# Swaps in a nanobody against a Devosia lysozyme inhibitor domain

The surface covered by the nanobody combined strands, a short helical stretch and loops, with leucine, phenylalanine and methionine side chains set among aspartates and asparagines. It belonged to a C-type lysozyme inhibitor domain-containing protein from Devosia. All structures and binding outcomes here were computed, not measured.

Target sequence: MRPFTLAAAIALLATPALAQFPPPGVYACVSENGANLGELTLFVAGDYSFKNVDGNSASGQVASAGTDVNPLSGPLKDMQLTGVFATDDTGKTRFRFTGSDGLDVSCE

Starting nanobody: QLQLVESGGGLVQAGGSMRLSCAASGTIGRYAMGWHRQAPGKQRELVAKIALGIPSYDDSVKGRFTISRDNTKNTVYLQMNSLKVEDTAVYYCAAATLSDEGFDYWGQGTQVTVSS

The predicted pose of the binder on its target:
């Protein structure tokens, strides 16, 4: 094991930090039962807005590390949600947010 | 069954403030929570709702009332400022599953009386 191997692993694992953020976009969110919960709009640098089915919206920020997406503020934080994202074989990105009381939200 | 118990109501002078509390018998994180009120001779009306961390308000109370929740205490609050005689009503706490349907669980209410 050489220092270059560690540095190369860091450089290889650290595909630019921008590649670690989920793609900006508008994602439709549903509950575990399939009920429409609203829309997540993700902006650059972790800014987001969530608009519920009543048309009311609120904003906040997320931090992203690897596939983890952790709300720092706003409605996702207030609901104590934490999440992950993944891109499937077709290039479609999906989020899943879960809460300690069993709330499960999928956005795509 | 989720049980809801309101507290904090009473008599208050116009222009004053009051905070209502709603204690739940179980976890509330998966519910939309709301406050309704019913004045004598009137239909019950939704005053404030918090769903997925997003509050909303009837126009008559915007800027004066604030709904909040503390999921670790299973408690919902309604902070009422700049109270008016027209705010006199029985206030009810209610809970709904996160769906398009109405509120499923209700408390027995707490009286708020605003004197001029």
């Amino acid at each position: 094991m050489r220092p270059f191997t560690l540095a190369a692993a860091i450089a290889l694992l650290a595909t630019p930090a921008l590649a670690q953020f989920p793609p900006p976009g508008v994602y439709a969110c549903v509950s575990e039962n399939g009920a429409n919960l609203g829309e997540l709009t993700l902006f650059v640098a972790g800014d987001y807005s969530f608009k519920n089915v009543d048309g009311n919206s609120a904003s906040g920020q997320v931090a992203s590390a690897g596939t983890d997406v952790n709300p720092l503020s706003g409605p996702l934080k207030d609901m104590q949600l934490t999440g992950v994202f993944a891109t499937d074989d077709t290039g479609k990105t999906r989020f899943r947010f879960t809460g300690s009381d069993g709330l499960d939200v999928s956005c795509e | 069954q989720l049980q809801l118990v309101e507290s904090g109501g009473g008599l208050v002078q116009a222009g004053g403030s009051m905070r209502l509390s709603c204690a739940a018998s179980g976890t509330i994180g998966r519910y939309a929570m709301g406050w309704h009120r019913q004045a004598p001779g009137k239909q019950r009306e939704l005053v404030a709702k918090i769903a997925l961390g997003i509050p909303s308000y009837d126009d008559s109370v915007k800027g004066r009332f604030t709904i909040s929740r503390d999921n670790t205490k299973n408690t919902v609050y309604l902070q009422m400022n700049s109270l008016k005689v027209e705010d006199t009503a029985v206030y009810y706490c209610a809970a709904a599953t996160l769906s398009d349907e109405g509120f499923d669980y209700w408390g027995q209410g707490t009286q708020v009386t605003v004197s001029s």

Numbering ran sequentially along each chain, without an antibody scheme. Each step modified the parent, the best design up to that point.

## Step 1: G29S/P55T/S56Y/D104K

The binder's Gly29, in CDR1, made a backbone hydrogen bond to target Asp101. Its Ser56 grazed target Asn56, while its Pro55 and Asp104 had no lasting contacts. The predicted effect was negative. No reliable pose emerged, so the cause remained unclear.

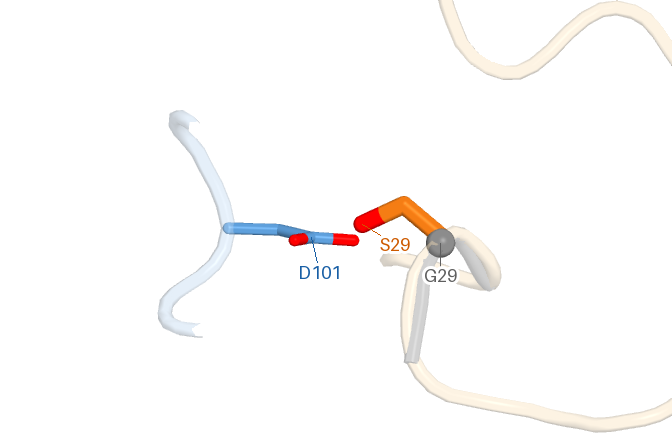
G29S overlaid on the parent's pose near target Asp101, with the old residue gray, the new orange and the target blue. Only one of the repeated predictions is pictured each time, with dashes for its possible hydrogen bonds; some don't hold up in repeat predictions, and the text doesn't count them.

## Step 2: R30I/L52M/A96E/D104K

Arg30 in CDR1 made a backbone hydrogen bond to target Asp101, and Leu52 in CDR2 lay against target Leu37, Phe50 and Met79. CDR3 residues Ala96 and Asp104 lacked steady partners. Predicted affinity rose sharply, and this variant became the parent.

Ile30 met target Leu103, and Met52 rested on target Phe50, while Glu96 and Lys104 made no persistent contact. Binder Asn71 gained a hydrogen bond to target Asp101, and binder Leu98 reached target Leu37. Added nonpolar contact plausibly helped, though no swap was isolated.

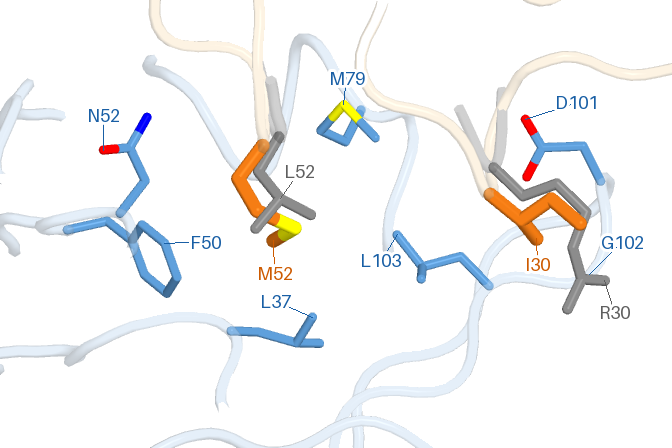
L52M and R30I near target Leu37, Phe50, Asp101 and Leu103.

## Step 3: I30R/M52L

Binder Ile30 and Met52, which touched target Leu103 and Phe50 respectively, reverted to their starting identities. The variant was predicted to bind worse. Leu52 contacted target Leu37 and Phe50, but Arg30 only brushed target Asp101 and Leu103, and binder Asn71 lost its hydrogen bond. Ile30, Met52 or both had therefore probably contributed to the earlier gain.

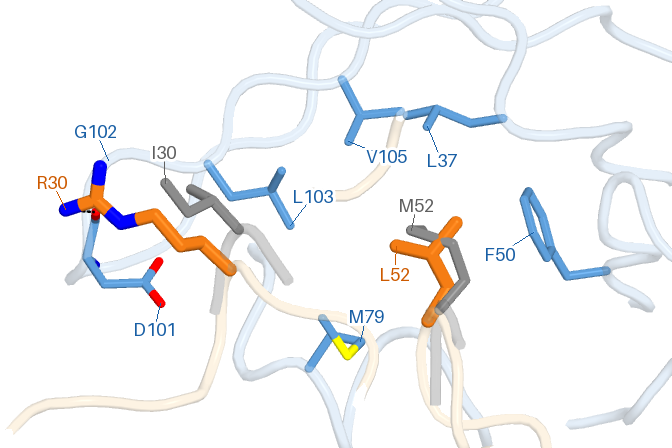
M52L and I30R beside target Leu37, Phe50, Asp101 and Leu103.

## Step 4: G29R/I30L/M52R/I54L

Binder Gly29, Ile30 and Met52 engaged target Asp101, Leu103 and Phe50, respectively. Ile54 in CDR2 nestled among target Phe50, Asn52, Asn56, Ser57, Ala58 and Pro75. Predicted affinity fell steeply. The variant could not be placed confidently; a charged arginine facing the target's phenylalanine was one possible cause.

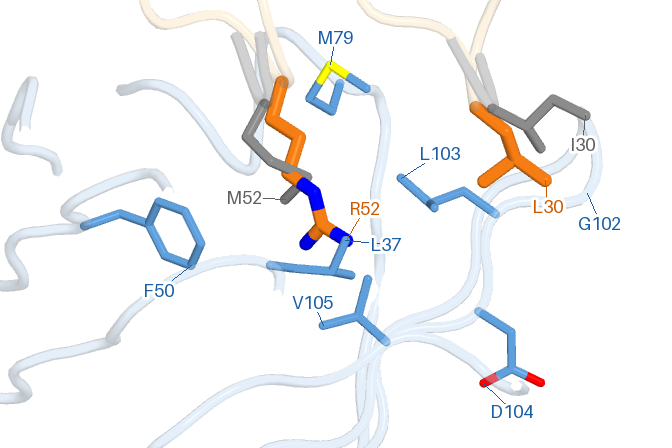
M52R and I30L overlaid on the parent's pose near target Phe50 and Leu103.

## Step 5: S99M

Ser99 in CDR3 lightly touched target Ala35 and Asn36. The swap was predicted to destabilize the complex. Methionine did settle against target Ala35, so the contacts did not explain the loss.

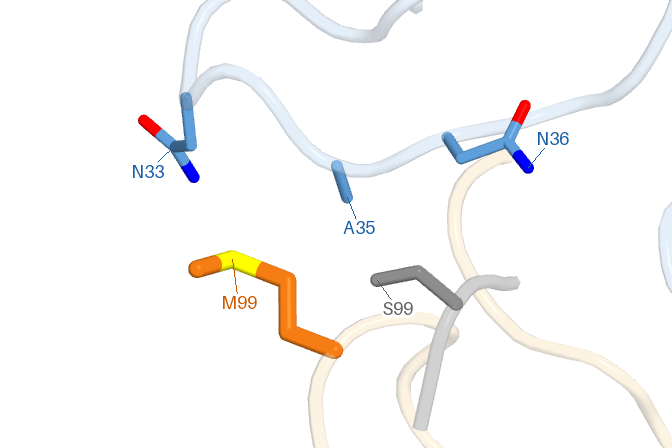
S99M beside target Asn33, Ala35 and Asn36.

## Step 6: T27A/K49N

Thr27 in CDR1 leaned on target Asp101, and Lys49 in CDR2 formed a salt bridge with target Asp54. Predicted affinity was essentially unchanged, and the parent stayed. Ala27 only skimmed the first aspartate, while Asn49 hydrogen-bonded to the second, suggesting that a neutral polar contact could replace the charge pair.

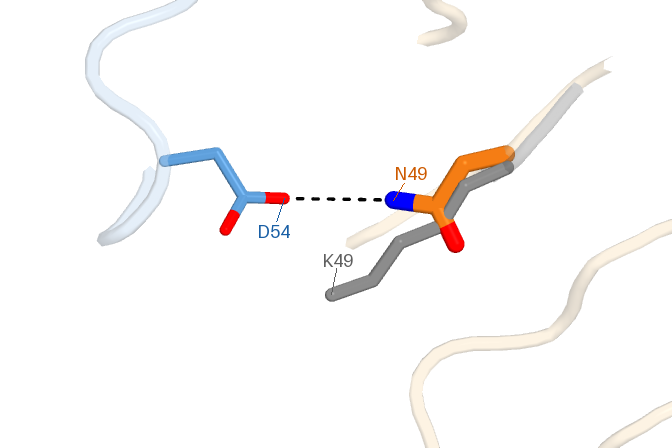
K49N facing target Asp54.

## Step 7: T27N/S56L

Binder Thr27 rested on target Asp101, while Ser56 in CDR2 just reached target Asn56. The predicted effect was strongly negative. With no trustworthy pose, the loss could not be traced to either swap.

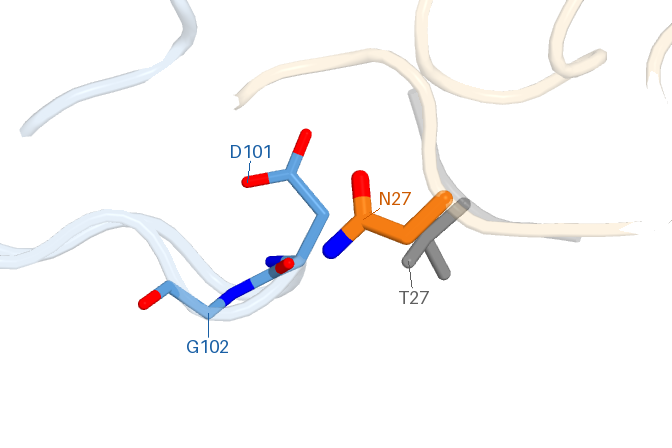
T27N superimposed on the parent's pose beside target Asp101 and Gly102.

## Step 8: G53Y/I54D/S56L/S99K

Gly53 in CDR2 grazed the target's helical Pro75, Asp78 and Met79, and neighboring Ile54 occupied the patch around target Phe50. Binder Ser56 and Ser99 made only glancing contacts. The variant was predicted to bind much worse, and its placement was uncertain. Aspartate is costly to strip of water and may have suited the isoleucine's site poorly, though the other swaps could also have mattered.

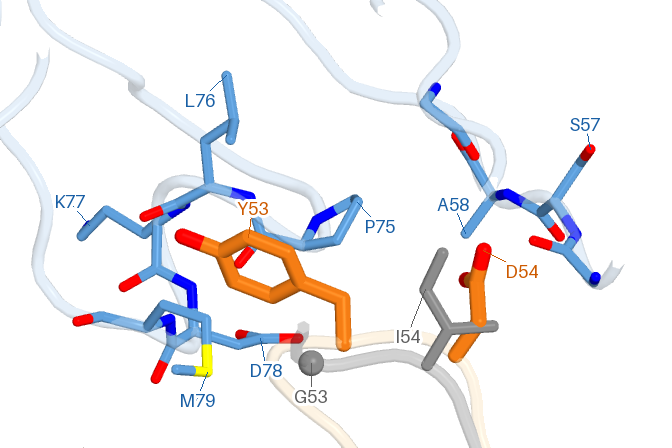
I54D and G53Y overlaid on the parent's pose near target Phe50, Pro75, Asp78 and Met79.

## Step 9: I28L

Ile28 in CDR1 had no consistent contact with the target. Predicted affinity rose, and the swap was carried forward.

Leu28 lay against target Asp101, and binder Gly29 now bonded to that residue backbone to backbone. Binder Tyr31 gained contact with target Leu37, while framework Asn71 moved its hydrogen bond from target Asp101 to the backbone of target Met79. Leucine branches farther from the main chain than isoleucine, which may have let the loop seat differently.

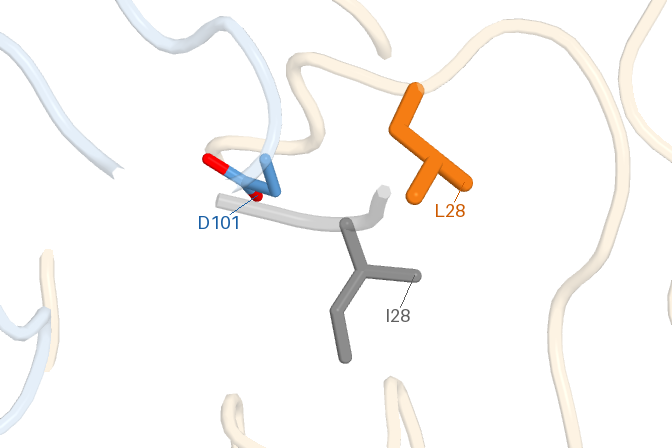
I28L beside target Asp101, with the old binder laid onto the new pose.

## Step 10: G29Y/I30M/G53V/S56N

Binder Gly29 held the backbone bond to target Asp101, and its neighbor Ile30 now only brushed target Met79, Asp101 and Leu103. Binder Gly53 and Ser56 had their earlier light contacts. The swaps were predicted to destabilize the complex severely. No dependable pose was found; replacing two glycines might have crowded the interface or strained the loops.

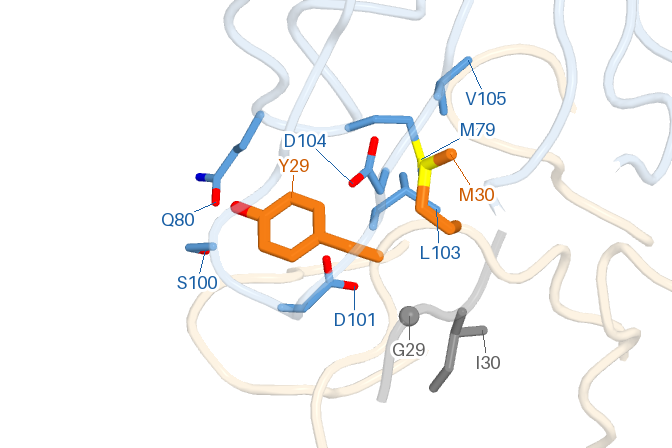
I30M and G29Y overlaid on the parent's pose near target Met79, Asp101 and Leu103.

## Step 11: L28I/M52L/E96A/S99A

Binder Leu28 and Met52 contacted target Asp101 and Phe50. In CDR3, Glu96 had no steady partner and Ser99 skimmed target Asn33. Predicted affinity fell a long way, and the pose was unresolved. Undoing the favorable swap at binder position 28 probably accounted for part of this.

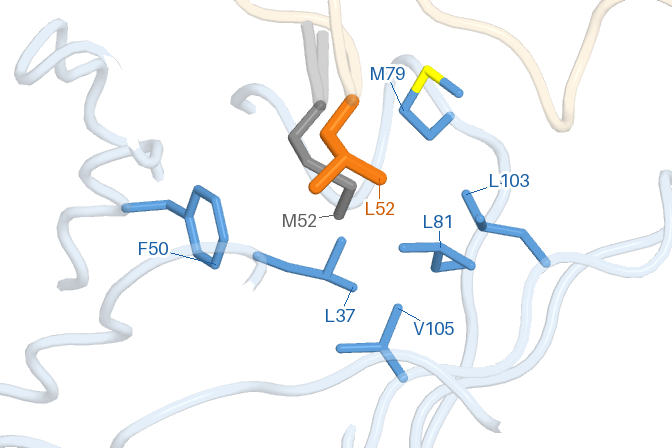
M52L among target Leu37, Phe50, Met79 and Leu103.

## Step 12: L28I/G29S/I30L/M52L

Three swaps changed Leu28, Gly29 and Ile30, the CDR1 stretch alongside target Asp101, and the fourth took Met52 from target Phe50. The design was predicted to bind far worse. It lacked a credible pose and shared L28I/M52L with the previous step, casting suspicion on that pair without isolating it.

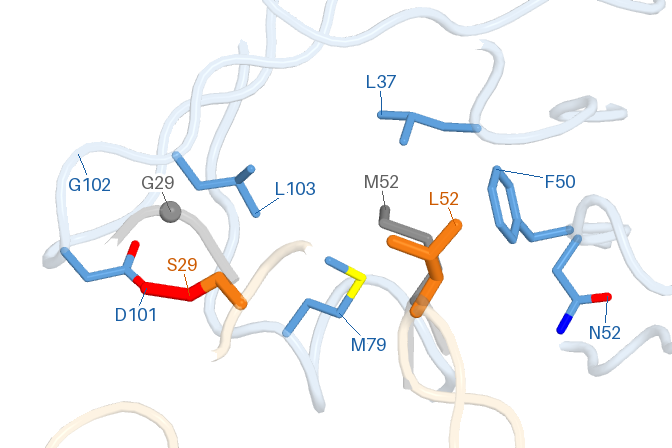
M52L and G29S near target Leu37, Phe50 and Asp101.

## Step 13: A51S/S99M

Ala51 in CDR2 made a backbone hydrogen bond to target Asn52, and binder Ser99 grazed target Asn33. The predicted effect was positive, making this the new parent.

Ser51 kept the backbone bond, and Met99 lay against target Leu37, although binder Leu28 no longer packed against target Asp101. Alone on an earlier parent, S99M had reached target Ala35 and lowered predicted affinity. Leucine may have offered a better nonpolar partner, but the gain could equally have come from A51S.

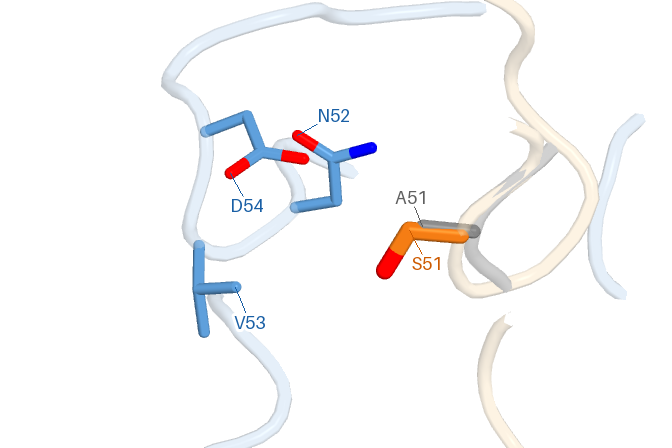
A51S beside target Asn52, Val53 and Asp54.

## Step 14: G53Y/S56N

Binder Gly53 lightly touched target Pro75, Asp78 and Met79, as binder Ser56 did target Asn56. A large fall in predicted affinity followed, with no convincing pose. Tyrosine may have been too bulky beside the target helix, although S56N could have contributed.

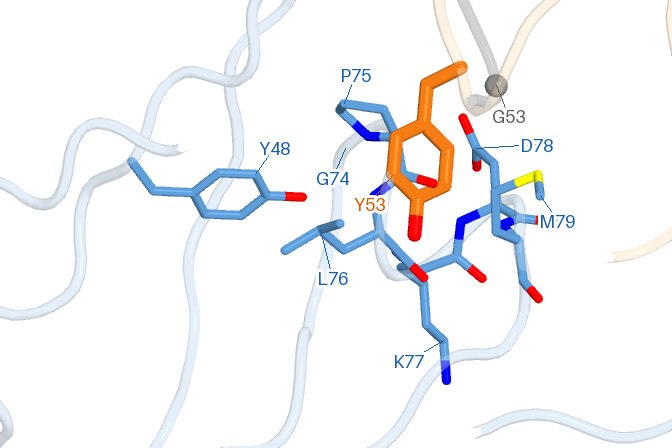
G53Y superimposed on the parent's pose near target Pro75, Asp78 and Met79.

## Step 15: Y31T/S51Y

Tyr31 in CDR1 covered target Ser31, Leu37 and Leu103 and hydrogen-bonded to the backbone of target Asp104. Binder Ser51 made its backbone bond to target Asn52. The pair was predicted to destabilize the complex greatly.

Thr31 scarcely reached the two leucines. Tyr51 kept the backbone bond and added packing against target Asn52 and Val53. Binder Met52 and Leu98 gained contact with target Leu103, while binder Lys49 lost its packing against target Asp54. The new contacts apparently could not make up for the missing ring and its hydrogen bond, though Tyr51 itself may have been disruptive.

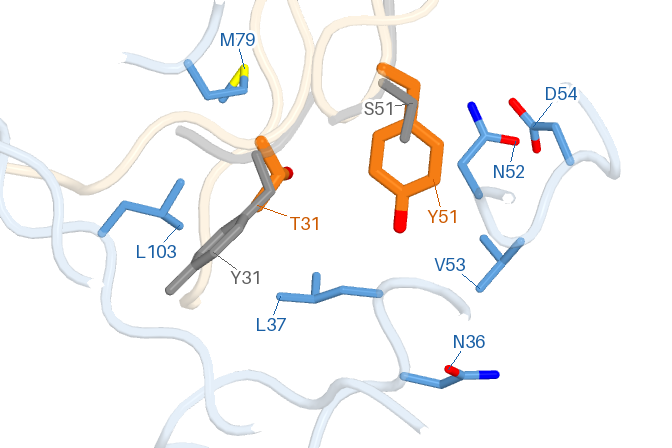
Y31T and S51Y near target Leu37, Asn52, Val53 and Leu103.

## Step 16: I54M

Binder Ile54 still sat among target Phe50, Asn52, Asn56, Ser57, Ala58 and Pro75. With methionine, the nanobody was predicted to bind much worse. Met54 touched the same residues, but binder Tyr31 lost its hydrogen bond to the backbone of target Asp104. The compact, branched isoleucine may have positioned the binder more precisely than a flexible chain could.

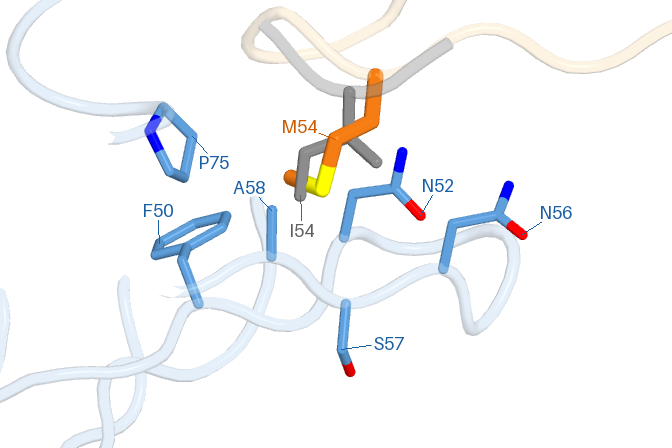
I54M among target Phe50, Asn52, Asn56, Ser57, Ala58 and Pro75.

## The final design: I28L/R30I/A51S/L52M/A96E/S99M/D104K

The design from step 13 was the best overall. It was predicted to bind far better than the start, with a confidently modelled interface.

Final nanobody: QLQLVESGGGLVQAGGSMRLSCAASGTLGIYAMGWHRQAPGKQRELVAKISMGIPSYDDSVKGRFTISRDNTKNTVYLQMNSLKVEDTAVYYCAAETLMDEGFKYWGQGTQVTVSS

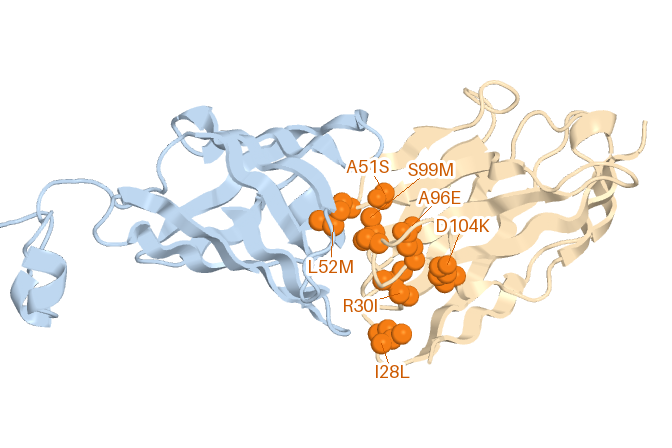
The whole final complex, with the target pale blue, the binder pale orange and side chains that differ from the start as orange spheres.

## What the target wanted from a binder

The predictions favored nonpolar coverage of target Leu37, Phe50 and Leu103. On the binder, that meant aromatic Tyr31, branched Ile54 and flexible Met52, joined by Met99, whose value was less certain. Leucine was preferred to isoleucine at binder position 28, and Ile30 with Met52 to the starting pair.

Hydrogen bonds involving backbone atoms tied binder Gly29, Ser51 and Asn71 to target Asp101, Asn52 and Met79, respectively. Opposite target Asp54, binder position 49 appeared to accept either lysine or a neutral hydrogen-bonding side chain.

The predictions disfavored replacing binder Ile54, even with methionine, and shrinking Tyr31 while enlarging Ser51. Every variant that changed binder Gly29, Gly53 or Ser56 also fared worse, always alongside other swaps, so keeping those small residues was the cautious reading.